Designing a minibinder for Corynebacterium 5-formyltetrahydrofolate cyclo-ligase

Target sequence: MDATTHRHKAAMRTAHLAGRRALRSDPDRKRALDDGIAAATLACIDAFGARGTNIAAYSPLSSEPAPVDIPARLADVARAVFLPISLPDGVLAWAQAGSDNSPGALGIAEPRGPRFTSAVLRSCGLVVAPALAVDRQGMRLGKGAGYYDRALTGLDAPVAAVVYDWEVVDAVPHNAFDQAVDAVITPQGFFRI

Starting binder: EEITLEAFLDSLSRSIKSALFSSSEIGPFFALDSMGSVTKDGDEVELKDKDGKTKTFKLSELQ

Here is the predicted structure of the unmutated complex.
Amino acid sequence: MDATTHRHKAAMRTAHLAGRRALRSDPDRKRALDDGIAAATLACIDAFGARGTNIAAYSPLSSEPAPVDIPARLADVARAVFLPISLPDGVLAWAQAGSDNSPGALGIAEPRGPRFTSAVLRSCGLVVAPALAVDRQGMRLGKGAGYYDRALTGLDAPVAAVVYDWEVVDAVPHNAFDQAVDAVITPQGFFRI
Amino acid sequence: EEITLEAFLDSLSRSIKSALFSSSEIGPFFALDSMGSVTKDGDEVELKDKDGKTKTFKLSELQ
């Protein structure tokens, strides 16, 4: 990735993170947007025929899109919900939600059951992935640590990125081998790529 | 025949994969710190963890 592309991505990350921090001053708006994302996620699950299948999701930090209880809401419609666990060296492991009897690192609930490689994602009817931005070609901007880029490489299961409405952008810088997501979820609904 | 996890998963429908990973009895054999080997003979599967513990089941019985 050339230096111009790297600076462009870094500037985009900084701008989108600042926009998310600004939501702290308007908690009613944050709550409304996140409730819309929860509804849109369920609609997306229906559109992909993913009810009763395994679903991968994430546990949102307070500034991230989606209600903090989104894993529990998805567990009502999924066969199993798998949540990411950050390991060293940019690697994700995954564990099933619903056995969370202790707080994880940084106060985030971490599942205590078996930890799987990203191979478990191949069992999912939908993978609901976080992003800072996404474009209409389905290119996703992450936080830069490469966790989801590594986990999603070569994945055959459908992937939906979750962003706020203003985080759907004209173009995300990418190389020719980067994989597009299959759908985008926003507070207003979802759309397929 | 002993096969890789990737080859095993490639041979299965998503529905069967979902049943495997969500099963409280079978899923743990695929965990990071438990993975051993997969042997498949038609419908019959044997999973062995790193400690030698085994689980045998028929693919047709999943779901």

All structures and effects on binding here are a model's predictions, not measurements.

1. Binder E6 (helix 1) grazes target R122, and binder K17 (helix 2) rests against target R122 and S123. Does E6K+K17T weaken predicted binding? Result: Yes, predicted binding is far weaker. K6 makes no lasting contact and T17 reaches only S123. Losing lysine's long chain against R122 may cost more than removing a like charge gains.

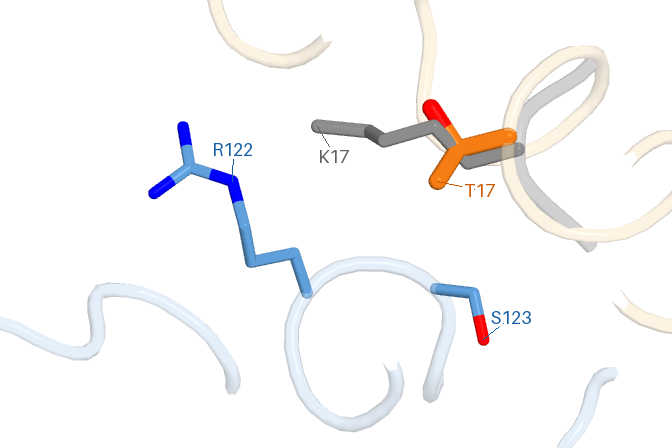
K17T beside target R122 and S123, with the old side chain gray, the new one orange and target residues blue. Here and below, any dashes link polar atoms that lie close in one sampled model; the discussion ignores those that don't recur across predictions.

2. Binder L9 (helix 1) leans on target R122, while binder R14 (helix 2) contacts target S123 and C124 and hydrogen-bonds to the C124 backbone. Relative to the running best, would L9M+R14K be expected to raise or lower binding? Result: Lower it sharply, the model predicts. M9 only brushes target A119 and R122. K14 keeps the hydrogen bond but no longer packs against C124, so looser fit at either position may be responsible.

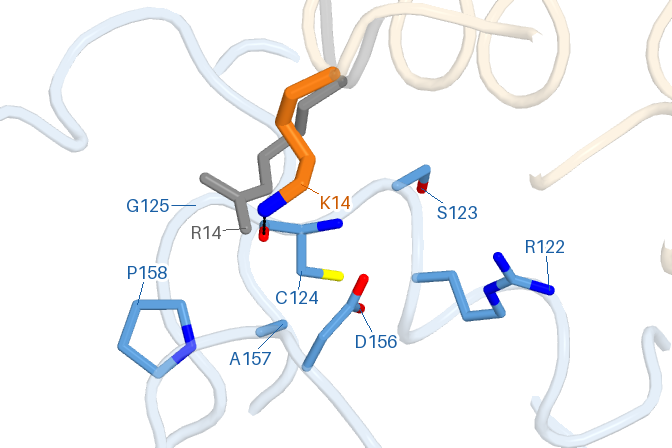
R14K with target R122 to G125 and D156 to P158.

3. Binder L9 and K17 both lie against target R122. In the model, will L9E+K17R let the binder engage more strongly? Result: No, far less strongly in the prediction. The model cannot place the binder reliably. Glutamate might pair with arginine, but it removes a hydrophobic surface, and R17 retains the like charge.

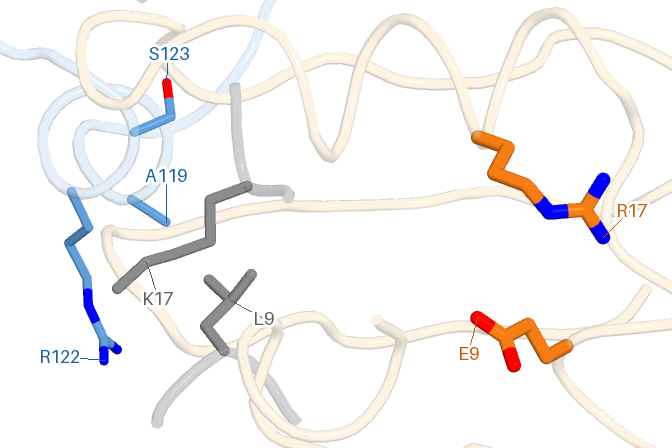
L9E+K17R laid onto the earlier pose, with target A119, R122 and S123.

4. Binder D10 (helix 1) forms a salt bridge with target R122, which binder K17 also touches. Would D10N+K17A be worth keeping? Result: No, computed binding declines steeply. The salt bridge gives way to a backbone hydrogen bond, A17 touches only target S123, and binder L9 loses R122. A weaker hold on that arginine is the likely cost.

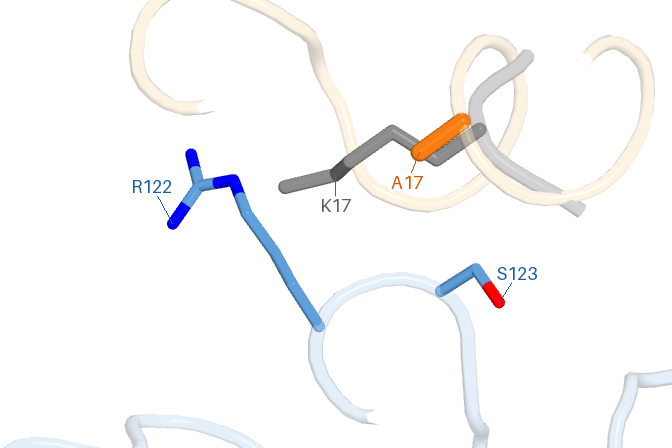
K17A beside target R122 and S123.

5. Binder R14 and K17 together cover target R122 to C124. Is R14N+K17F predicted to make a weaker binder? Result: Yes, much weaker by prediction, with no dependable pose. Asparagine may be too short to replace arginine, and a rigid ring may fit poorly where lysine could bend.

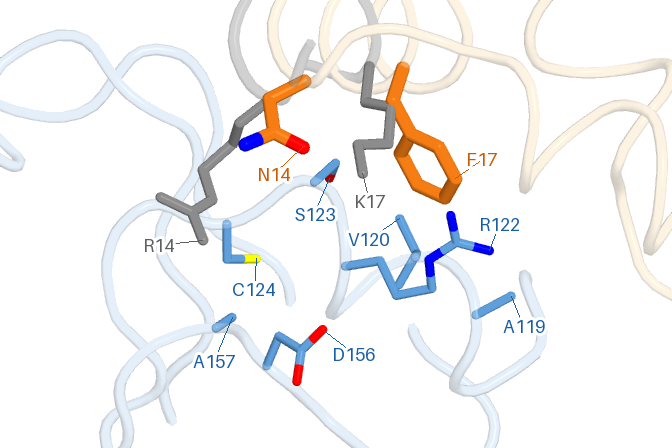
R14N+K17F with target A119, V120, R122 to C124, D156 and A157.

6. Binder R14 hydrogen-bonds to target C124, and binder F30 (helix 3) sits against target F116. Would R14L+F30R be expected to raise or lower binding? Result: Lower it greatly, by prediction. The binder's placement becomes uncertain. Leucine's side chain cannot hydrogen-bond, and arginine puts a charge into an aromatic contact; either could matter.

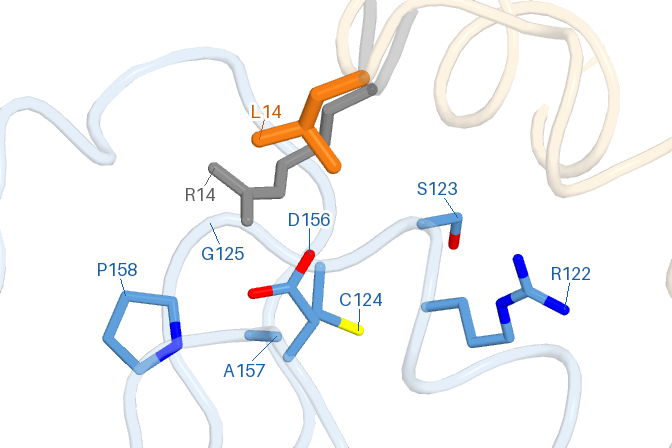
R14L laid onto the earlier pose, with target R122 to G125 and D156 to P158.

7. Binder L9 and K17 flank target R122. Will L9D+K17H strengthen the modelled engagement? Result: No, the predicted loss is large, and no trustworthy pose emerges. As in step 3, an acid replaces leucine, suggesting that opposite charge alone may not replace nonpolar contact, though position 17 changes both times.

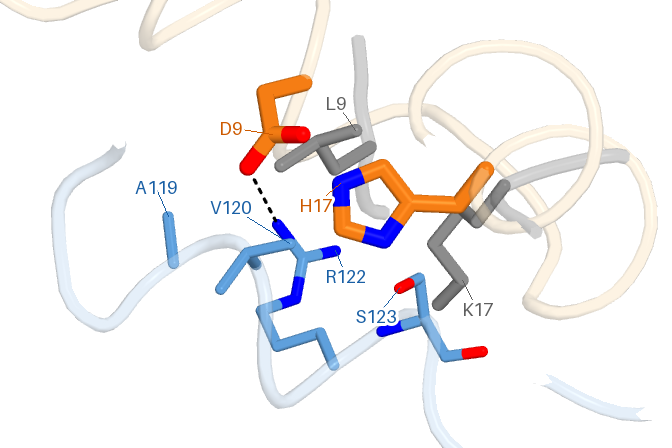
L9D+K17H with target A119, V120, R122 and S123.

8. Binder S18 (helix 2) makes hydrogen bonds with target N54 and S123. Binder L32, in a loop, touches target R115 and T117 and bonds backbone to backbone with R115. If adopted, would S18A+L32I be worth keeping? Result: Yes, predicted binding improves, and this becomes the running best. A18 sits only lightly against the target, while I32 keeps the backbone bond and adds target A93 and F116. Isoleucine's branching may suit this surface, or alanine may steady helix 2.

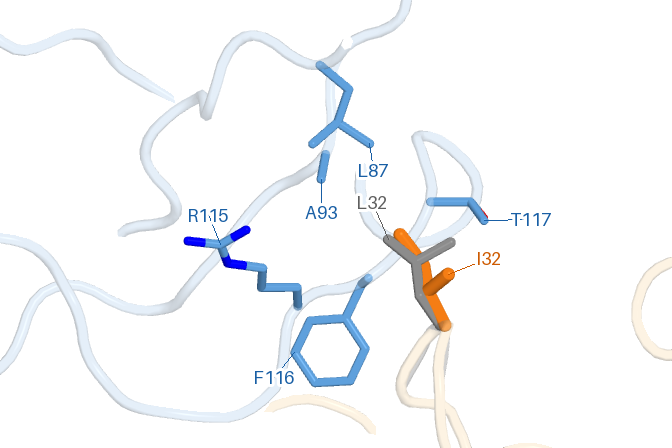
L32I with target L87, A93 and R115 to T117.

9. Binder F21 (helix 2) nestles against target F116, V120 and S123, while binder K48 (strand 2) has no lasting target contact. Does F21Y+K48T weaken computed binding? Result: No, the modelled binding is stronger, so both changes join the running best. Y21 keeps F116 and V120 but leaves S123, T48 stays off the target, and binder S22 regains packing against target R79. The contacts do not clearly explain the gain.

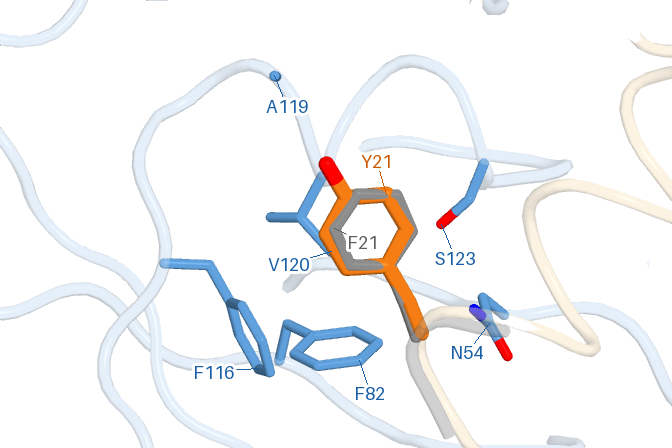
F21Y with target N54, F82, F116, A119, V120 and S123.

10. Binder L9 contacts target R122, and binder R14 holds target S123 and C124. Relative to the running best, would L9M+R14G be predicted to raise or lower binding? Result: Lower it by a wide margin, according to the model. M9 loses steady contact, G14 just skims S123, and binder K17 no longer packs against R122. Glycine removes the side chain and may also loosen the helix.

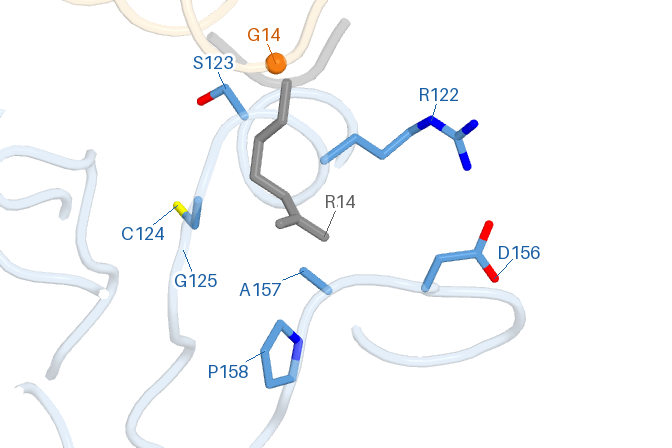
R14G with target R122 to G125 and D156 to P158.

11. In binder helix 3, I26 makes no steady target contact and G27 grazes target F116. Is I26L+G27A expected to let the binder engage more strongly? Result: No, less strongly, the model predicts. L26 stays clear and A27 presses on F116, but binder L9 loses target R122 and binder R14 loses its packing against target C124. The added methyl group may nudge the binder out of position.

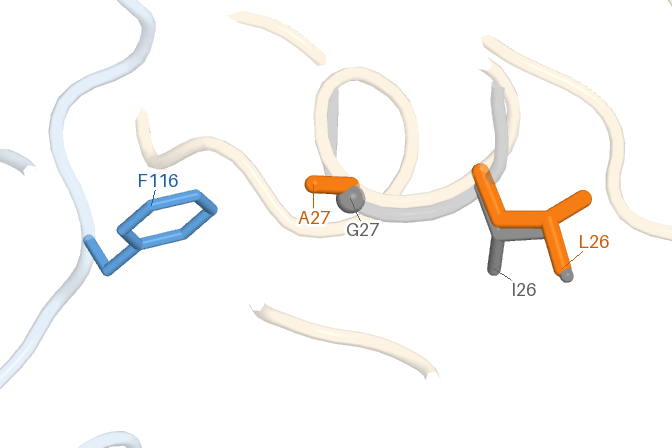
G27A+I26L beside target F116.

12. Binder F30 meets target F116, and binder A31, in the following loop, meets target P114. Would F30M+A31K be worth adopting? Result: No, expected binding declines. M30 keeps F116 and K31 reaches both residues, but binder P28 loses P114 and binder S22 stops packing against target R79. Losing the ring or adding a long charged chain may disturb this largely nonpolar patch.

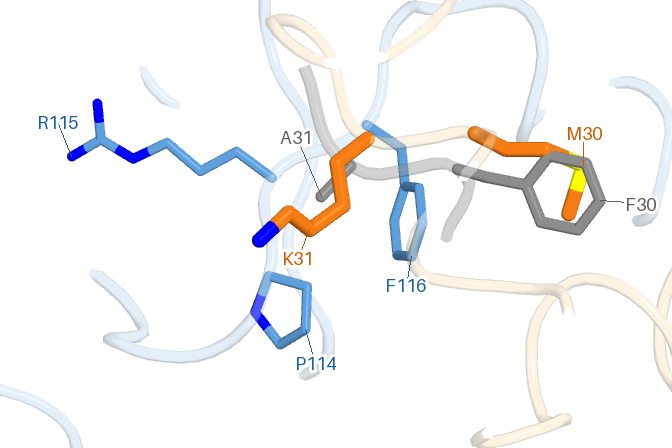
F30M+A31K with target P114, R115 and F116.

13. Binder K17 lies along target R122 and S123, and binder G27 is just within reach of target F116. Does K17L+G27A make a weaker binder in the prediction? Result: Yes, weaker in the model. L17 keeps both contacts without the like charge and A27 meets F116, yet binder L9 again slips off R122. G27A is shared with step 11, so leucine need not be the cause.

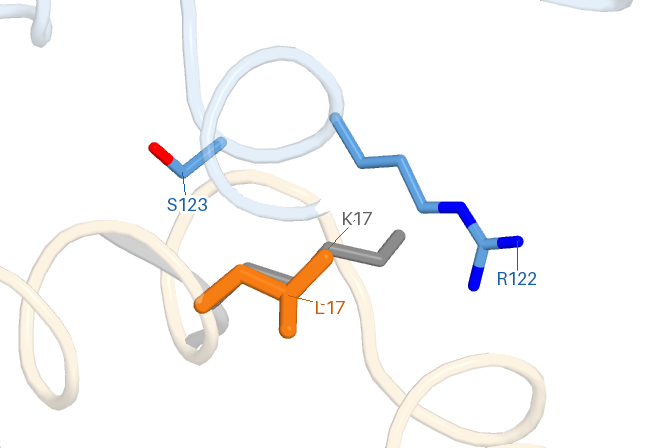
K17L beside target R122 and S123.

14. Binder E2, in the opening loop, has no stable target contact, and binder G27 brushes target F116. Would E2K+G27A be expected to raise or lower binding? Result: Lower it, as computed. K2 stays off the target and A27 rests on F116, while binder P28 loses target P114. Every pairing with G27A has declined, suggesting that this spot favors glycine.

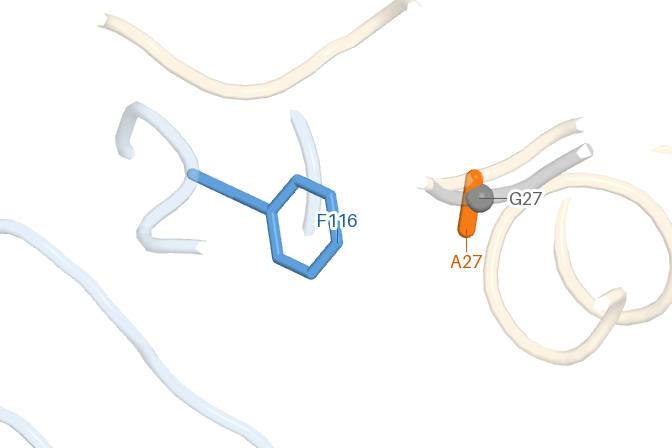
G27A beside target F116.

15. Binder E6 lightly touches target R122, and binder I32 lies along target R115 to T117, bonded to the R115 backbone. Will E6H+I32Q strengthen the computed engagement? Result: No, predicted engagement is far weaker. The binder shifts, neither new residue holds a steady contact, and binder L9 leaves R122. Polar glutamine probably cannot anchor the loop as a branched hydrophobic residue does.

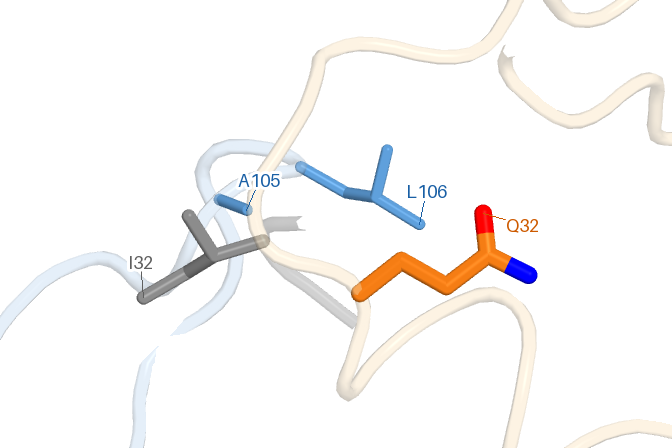
I32Q with target A105 and L106, the old binder laid onto the new pose.

16. Binder L9 rests on target R122, and binder I32 on target R115 to T117. If adopted, would L9F+I32L be worth keeping? Result: No, computed binding falls markedly. L32 keeps isoleucine's contacts, whereas F9 loses R122. The ring may fit poorly, though undoing a change from step 8 may also contribute.

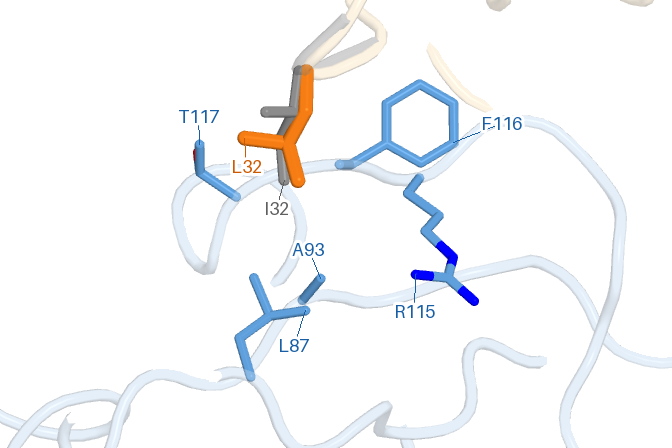
I32L with target L87, A93 and R115 to T117.

The best design overall comes from step 9 and carries S18A+F21Y+L32I+K48T. It is predicted to bind far better than the start, with a confidently modelled interface.

Final binder: EEITLEAFLDSLSRSIKAALYSSSEIGPFFAIDSMGSVTKDGDEVELTDKDGKTKTFKLSELQ

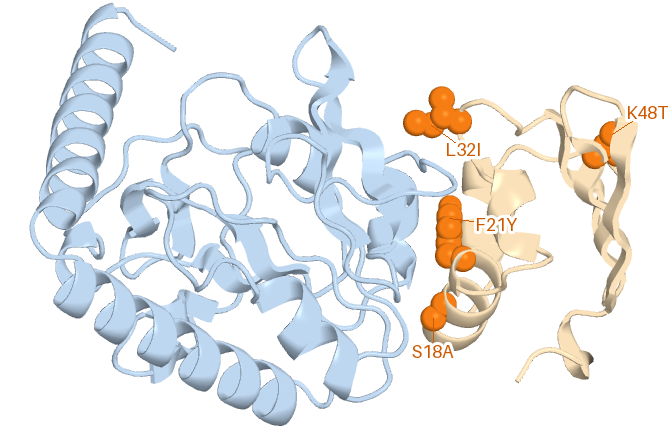
The final complex, target pale blue and binder pale orange, with side chains that differ from the start as orange spheres.

The predictions favor a binder that holds two neighboring patches. At target R122 to C124, they favor leucine at binder position 9, a salt-bridging aspartate at 10, arginine at 14 for packing and hydrogen bonding, and lysine's long chain at 17 despite its charge. At target P114 to V120, they favor aromatic rings at binder positions 21 (tyrosine) and 30, compact P28 and A31, and a branched hydrophobic residue at 32 (isoleucine), whose backbone bonds to target R115. Binder A18 and S22 add small side chains against target N54 and R79.

The predictions argue against replacing binder L9 or R14, shortening K17, adding a side chain at G27, or making position 32 polar. Because every change came paired with another, these preferences remain inferences.